User: Which surface of the target does this binder cover? The target is lactate dehydrogenase from Spirochaetales, and the design is a 92-residue minibinder.

Target: MVKISIKEAKEKITRIFANVGMNEEEGAILAQMLVEADQRGVNSHGILCTARYVRLIREGKMRPNMSYSVVRDNGTVAVWDGNRSSGQMLGYRGMEEAMKKAREHGVGIVCVKGCNHFGALAYYSQMAQRAGMIGITLGTGDSTMAPFGGCEKVIGNNPVAVAVPADKQVSPVLDMAMTVVANGKITNMRRQGATEIPEGWGLDHDGLPTTSMKDYYTVPPMAGYKGWGMAVMVDILAGTLFGGGTGDRAKDVSEGPSLFIMALDIDAFNDKARYLEDVDSRIDELKKSKPAKNNTRGILMPGEIEDGKFKASEEAGIVEVLPENLKMVNDVALEMGLEPIGTV

Starting binder: SDDDPNSEEGKERRKDAIKEARVVINALLAEAKQKYEDYGDPQVVEIMIGSNKSELQSYLNEIKPIVGEDMAEELMDEFNDGTMALIKEVNS

Structure prediction before any mutation:
């Protein structure tokens, strides 16, 4: 890991996006989202995505500026056609609109079709969490997973993110995909070399479990039929419900992946001060329970480690990034005749 | 135009896309290793592997028109090899 200035990274990545035709406001928001992913230790969705998005814009697969249309809006629910705009910008603006609707009506929903790669869903749910609301985001993806009992890649990993506000305790955030989670023991990691994968990780082309790296074709859903059931519900709610892209259609440039974005105003459900007191108390009870004998870290809430990293990074004004990711961003900057991001 | 895979520009686009893909692979593996270090449990790496493979597959599908099927398969093999090395490391 190397250290860079948050301020410098945001400024210079904004200039990179401006070079491919993004306006300053949208470029700054996108840069902020990428840097924040690195601040939370989500390096796969951090500044690395700068190069990817520059490539997609240059290829004509992603519009440099937001250009969406409102297909439906009944006050509480809107459906947007993103028109191949940035998936991250659509997620950002969609959650802003969902929160506005929630303040007015208790619940706000924005569904987005025709978007691009939308990054980590947790960011959008956490926008609501930071505003003292509950954020729920579902996404569809490309055909990368086999159904339970199937052998063909026909459904996406179909992620879910939920973030809720706490007051004095860490605010929980879940961000998960529906792909397999390895069964709780690696009982036979005695096999050596790159020729084998752990039992339960993968399926061959016939949909049969395999430990052969050579035969490893696709991933099953997590927890068998339960993860399959969740993946199907996400596919409908974040796709089919509003004509959004699912599976093979999600990889089509003209259709793209799709988002279901929801905000809940806590005041519509309960007195907010009481909710905050009760959720803090409940988190405290959960964290104070007796840990397993092999657990040396204690009981962690979803997103607790990532939140700690983010807060430390914000206080320092510094973010740690992978050297290879920084080099990729700086190579793009240099190719454009722009200044690279320095290490500190 | 720029779409000709055999042009000078098409060959450069392929080279750049392969370089990008290898950085993506490295970031996914490094993220899984960091999660292991943060949580102190090898199972965290296993939990991430399925979603990481699915995410990389989606990325490789995006660049496949640029790099071709054979290269996309080779890049997935590089990820699978890196995954196995990481699993051995966290379980040793």
């Amino acid at each position: 890991m190397v250290k860079i200035s948050i301020k410098e990274a945001k400024e210079k990545i904004t200039r990179i996006f401006a070079n491919v035709g993004m306006n300053e406001e949208e470029g700054a928001i996108l840069a902020q989202m990428l840097v924040e992913a690195d601040q939370r230790g989500v390096n796969s969705h951090g500044i690395l995505c700068t190069a990817r998005y520059v490539r997609l814009i240059r290829e004509g697969k992603m519009r440099p500026n937001m250009s969406y249309s409102v297909v439906r809006d009944n006050g509480t629910v809107a459906v947007w056609d993103g028109n191949r705009s940035s998936g991250q910008m659509l997620g950002y603006r969609g959650m802003e609109e969902a929160m506005k609707k929630a303040r007015e009506h208790g619940v706000g929903i924005v569904c987005v079709k025709g978007c691009n790669h939308f990054g980590a869903l947790a960011y959008y749910s956490q926008m609501a969490q930071r505003a003292g609301m509950i954020g729920i985001t579902l996404g569809t993806g490309d055909s990368t997973m086999a159904p339970f009992g199937g052998c063909e890649k026909v459904i996406g990993n179909n992620p879910v993110a939920v973030a809720v506000p706490a007051d004095k305790q860490v605010s929980p955030v879940l961000d998960m995909a529906m792909t397999v989670v390895a069964n709780g023991k690696i009982t036979n990691m005695r096999r050596q070399g790159a020729t084998e994968i752990p039992e339960g990780w993968g399926l061959d082309h016939d949909g049969l479990p395999t430990t052969s790296m050579k035969d490893y074709y696709t991933v099953p859903p997590m927890a068998g039929y339960k993860g399959w059931g969740m993946a199907v519900m996400v596919d409908i709610l974040a796709g089919t419900l509003f004509g959004g892209g699912t599976g093979d259609r999600a990889k089509d440039v003209s259709e793209g992946p799709s988002l279901f974005i929801m905000a809940l105003d806590i005041d519509a459900f309960n007195d907010k001060a009481r909710y905050l007191e009760d959720v803090d108390s409940r988190i405290d009870e959960l964290k104070k329970s007796k840990p397993a004998k092999n657990n040396t870290r204690g009981i962690l809430m979803p997103g607790e480690i990532e939140d700690g990293k983010f807060k430390a990074s914000e206080e320092a004004g510094i973010v740690e990034v992978l050297p290879e990711n920084l080099k990729m961003v700086n190579d793009v900057a240099l190719e454009m005749g722009l200044e690279p991001i320095g290490t500190v | 135009s720029d779409d000709d895979p055999n042009s000078e520009e098409g060959k450069e686009r392929r080279k750049d896309a392969i370089k990008e893909a290898r950085v993506v692979i490295n970031a996914l593996l490094a993220e899984a290793k960091q999660k292991y270090e943060d949580y102190g449990d090898p199972q965290v790496v296993e939990i991430m592997i399925g979603s990481n493979k699915s995410e990389l597959q989606s990325y490789l599908n995006e660049i496949k028109p640029i790099v071709g099927e054979d290269m996309a398969e080779e890049l997935m093999d590089e990820f699978n090899d890196g995954t196995m090395a990481l699993i051995k490391e966290v379980n040793s």

Expert: Its three helices cover a patch of helices and loops that includes the target's nonpolar L48 and M328 and positively charged R52 and R55. Every structure and effect described here is predicted, and none is measured.

User: Binder N26 hydrogen-bonds to target E324, and binder S54 to target T144. N26K with S54Y: keep or toss, binding-wise?

Expert: Either, as predicted binding is about the same. K26 only grazes E324, Y54 rests against target T144 and N157, and helix 2 loses contacts with target T179, V181 and W201. The new packing may offset the losses. The starting design remains the template, meaning the best design so far, on which each round builds.

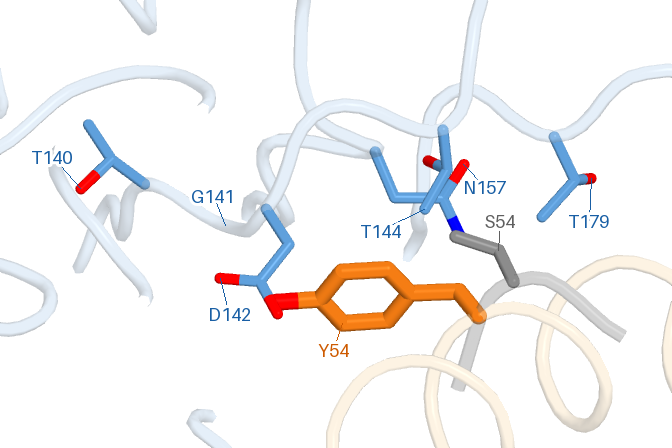
S54Y beside target T144 and N157, with the old side chain gray, the new one orange and target residues blue. Throughout, dashed lines are the polar contacts of just the one model drawn; the discussion ignores those that don't recur across predictions.

User: Binder E37 makes a backbone hydrogen bond to target R297, and binder N80 lies against target M213 and Y216. Does the E37D, N80W variant retain less affinity than the template?

Expert: No, it is predicted to retain about the same. D37 keeps the bond, plausibly because a backbone contact depends little on side-chain length. W80 finds no steady partner, and binder Q57 loses its bond to target K153, so the lost contacts seem dispensable. The template stands.

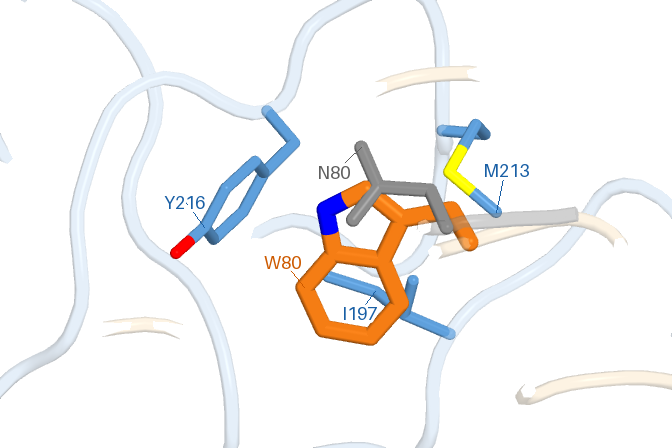
N80W with target I197, M213 and Y216.

User: N80 again starts against M213 and Y216, while K88, also on binder helix 3, has no lasting contact. Is complex formation favoured or disfavoured by N80F with K88E?

Expert: Neither, by the predictions. F80 nestles among target I197, W201, M213 and Y216, and E88 skims target R190. Binder Q57, M84 and I87 give up contacts, which may cancel any benefit from the ring. Neither swap is carried forward.

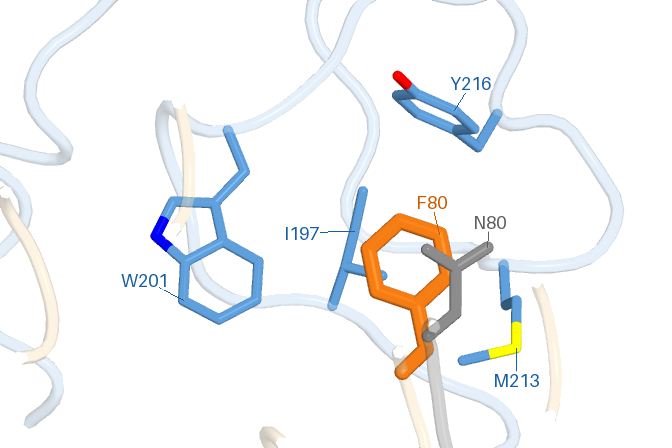
N80F with target I197, W201, M213 and Y216.

User: E62, on binder helix 2, forms salt bridges with target R52 and R55 and leans on L56. Good or bad for binding: E62S?

Expert: Bad, with a large predicted loss. The variant cannot be placed reliably on the target, so its contacts are unknown. Serine is short and uncharged, and the likely cost is losing the carboxylate that pairs with both arginines. The template keeps E62.

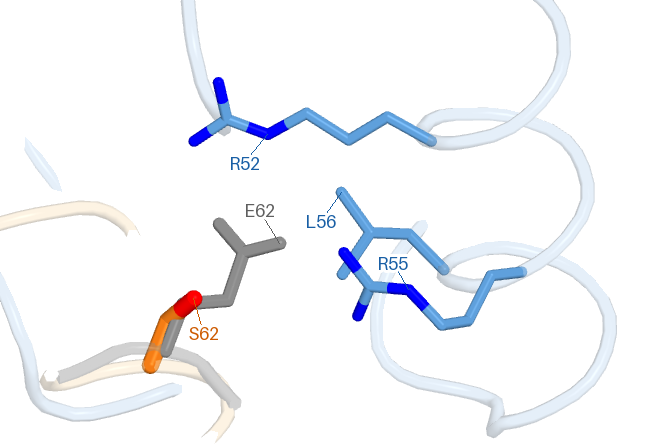
E62S, laid onto the template's pose, with target R52, R55 and L56.

User: Binder K19 forms a salt bridge with target D331 but sits near the like charge of K327. Binder Y59 lies against target R52. K19Y with Y59F: keep or toss?

Expert: Keep; predicted binding improves. Y19 settles against target M328 and F59 stays on R52, though binder I87 leaves target P198. Trading a lysine in mixed electrostatic surroundings for an aromatic contact with methionine may help, but the two swaps cannot be credited separately. Both enter the template.

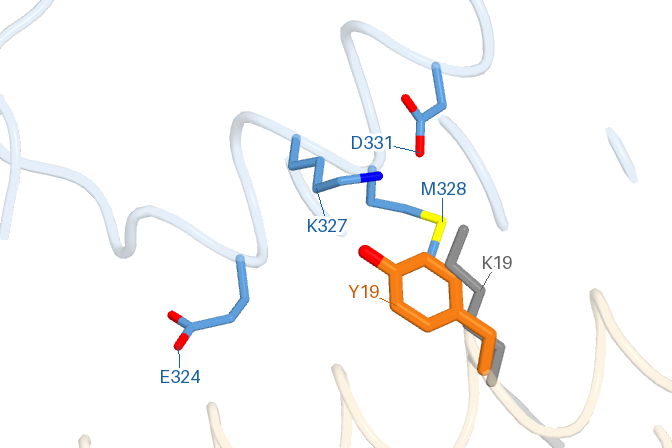
K19Y with target K327, M328 and D331.

User: On binder helix 1, Y19 now touches target M328, and V23 sits among target L48, E324, N325 and M328. Does the Y19M, V23S variant retain less affinity than the template?

Expert: Yes, it is predicted to retain less. M19 only brushes M328, and S23 keeps M328 alone of valine's partners. Binder E31 loses its bond to the backbone of target S44, while binder E20 and A27 gain contact with target R52 and N43 respectively. Thinner nonpolar packing probably explains the loss, though either swap could be responsible. Both are dropped.

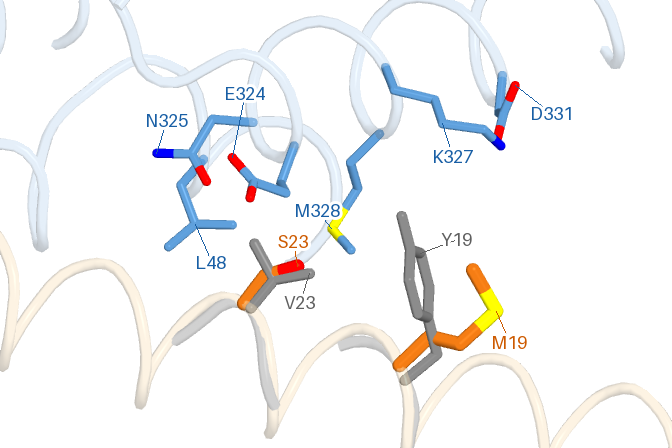
V23S and Y19M with target L48, E324, N325 and M328.

User: In this template, K53 on binder helix 2 holds no steady contact. Is complex formation favoured or disfavoured by K53E?

Expert: Favoured, in the predictions. E53 lies against target A182 and N183 and hydrogen-bonds to the backbone of N183 and G184, while binder S54 loses touch with target N157. A carboxylate can accept hydrogen bonds from backbone NH groups, which lysine's amine cannot, and that probably explains the gain. K53E joins the template.

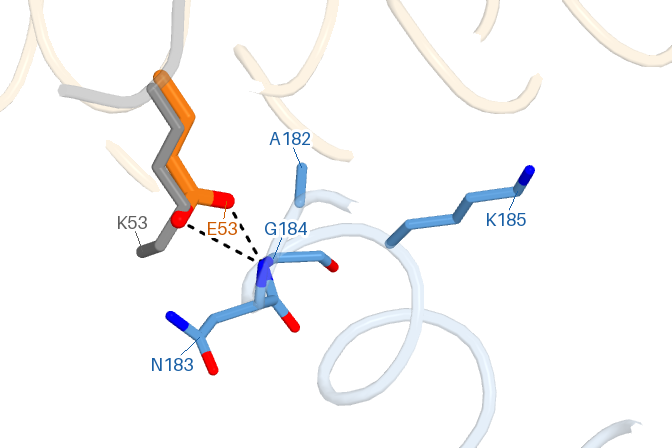
K53E with target A182, N183, G184 and K185.

User: Binder K35 forms a salt bridge with target E306, and binder N80 now sits against target G184 and N188. Good or bad for binding: K35R with N80I?

Expert: Neither good nor bad, as modelled. R35 preserves the salt bridge, and I80 touches only G184. Either positive side chain seems to serve at 35, and the contact with N188 appears to matter little. The template is unchanged.

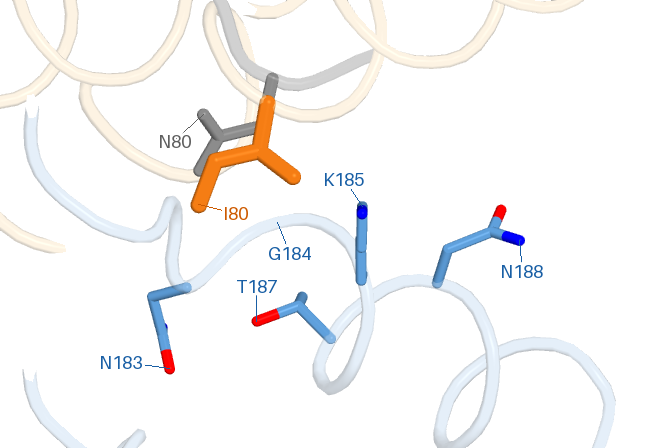
N80I with target G184 and N188.

User: Binder E55 hydrogen-bonds to target H45 and H117, and also rests on H45. E55D: keep or toss?

Expert: Either; computed binding is essentially unaffected. The shorter D55 leaves the histidines and bonds to target N157, so one polar arrangement may substitute for the other. E55 stays in the template.

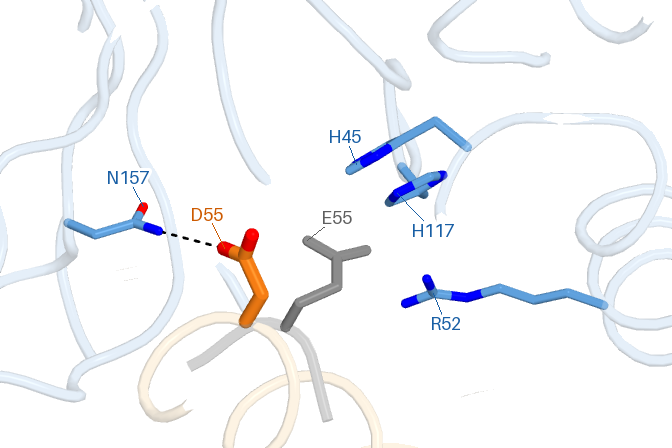
E55D with target H45, H117 and N157.

User: Binder F59 lies along target R52, while binder E62 pairs with R52 and R55 and touches L56. Does the F59L, E62W variant retain less affinity than the template?

Expert: Yes, far less is predicted, and no trustworthy bound arrangement emerges. As with E62S, the acid facing the arginines is gone, which suggests bulk cannot replace charge here. Losing the ring at 59 may contribute too. Neither swap is kept.

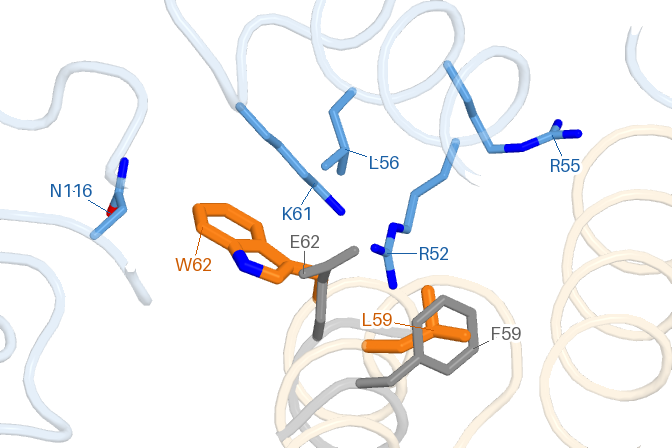
E62W and F59L with target R52, R55 and L56.

User: Further along binder helix 2, I63 lightly touches target R55, and I66 just reaches target E59. Is complex formation favoured or disfavoured by I63D with I66R?

Expert: Disfavoured, according to the predictions. D63 gains a salt bridge with R55, but R66 presses a like charge against that same arginine. Binder E20 also loses its bond to the backbone of target R52, and binder V23 its contact with target N325. Repulsion and a disturbed helix 1 may outweigh the new bridge, although neither swap is tested alone. Both isoleucines stay.

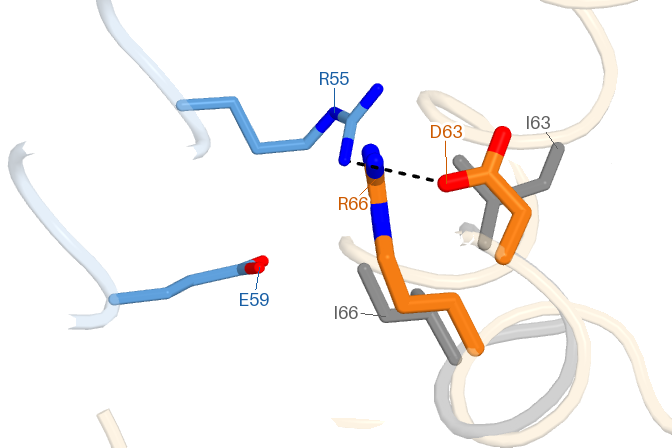
I66R and I63D with target R55 and E59.

User: Binder D38 makes a backbone hydrogen bond to target R297, rests on I305 and forms a salt bridge with K309. Good or bad for binding: D38E?

Expert: Bad; modelled binding worsens. E38 keeps the same interactions, and binder D81 even gains a hydrogen bond to target N188, so the contacts do not explain the result. The template keeps D38.

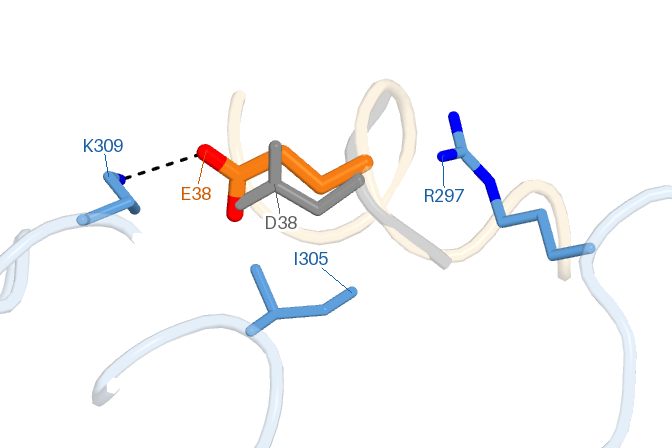
D38E with target R297, I305 and K309.

User: On binder helix 2, I47 now has no stable partner, and I49 only grazes target A182. I47L with I49Y: keep or toss?

Expert: Keep; binding is expected to improve. Y49 spreads across target A182, G184 and K185, while L47 still lacks a steady contact. Binder S54 gains packing with target T144, and binder D81 bonds to target N188, though binder I87 leaves K185. The ring's broader coverage is a plausible cause, but an indirect effect of L47 cannot be excluded. Both swaps enter the template.

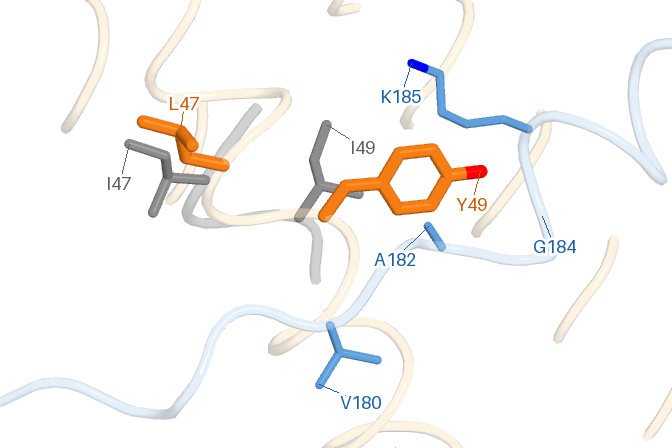
I49Y and I47L with target A182, G184 and K185.

User: Binder A27 makes light contact with target N43, S44, L48, L322 and N325, and binder N80 rests on target G184. Does the A27W, N80Q variant retain less affinity than the template?

Expert: Yes, the predicted loss is large, and the binder's placement is too uncertain to read contacts from. Other variants with swaps at 80 change little, so suspicion falls on A27W, which probably forces a large ring into a space suited to a methyl group. N80Q is not tested alone, however. Both are dropped.

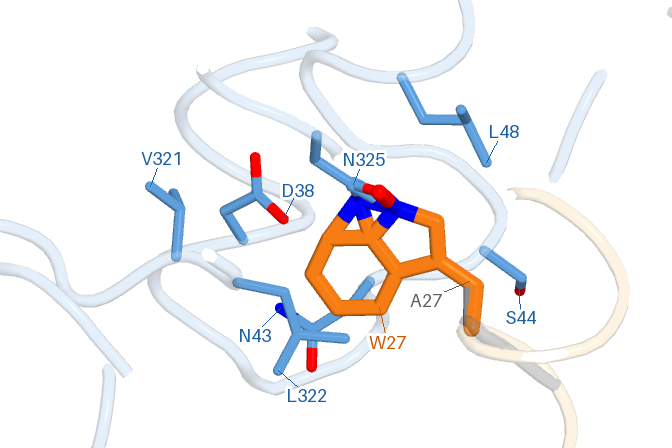
A27W with target N43, S44, L48, L322 and N325.

User: Which design comes out best overall?

Expert: The one carrying K19Y, I47L, I49Y, K53E and Y59F. It is predicted to bind far better than the start, and its interface is modelled with confidence.

Best binder: SDDDPNSEEGKERRKDAIYEARVVINALLAEAKQKYEDYGDPQVVELMYGSNESELQSFLNEIKPIVGEDMAEELMDEFNDGTMALIKEVNS

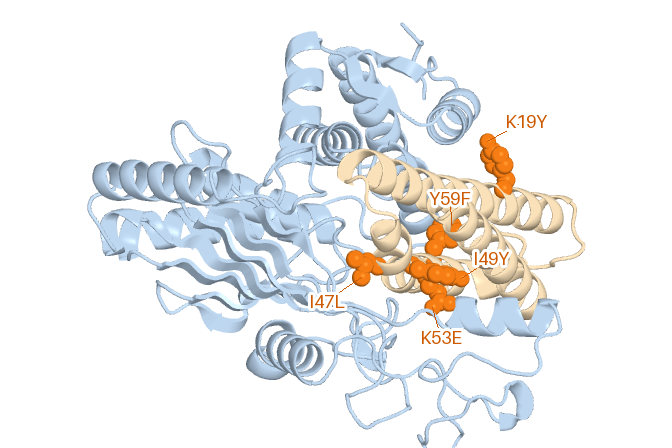
The whole final complex, with the target pale blue, the binder pale orange and side chains that differ from the start as orange spheres.

User: What does this target want from a binder?

Expert: On binder helix 2, the predictions favour acids in specific places: glutamate at 62 for target R52 and R55, and at 53 for the backbone of target N183 and G184. They also favour aromatic rings at 49, over target A182, G184 and K185, and at 59, against R52, though that evidence comes from paired swaps.

On helix 1, paired swaps likewise point to tyrosine at 19 against target M328, nonpolar valine at 23 by target L48 and M328, and a small residue at 27. Aspartate is preferred to glutamate at 38. Binder positions 26, 37, 54 and 80 look more forgiving, while 35 accepts lysine or arginine and 55 accepts either acid.

The predictions argue against removing the charge at 62, crowding 27, thinning the packing at 19 and 23, or placing a positive charge beside target R55. Added contacts alone do not guarantee better predicted binding, so each is best weighed against what the rest of the interface loses.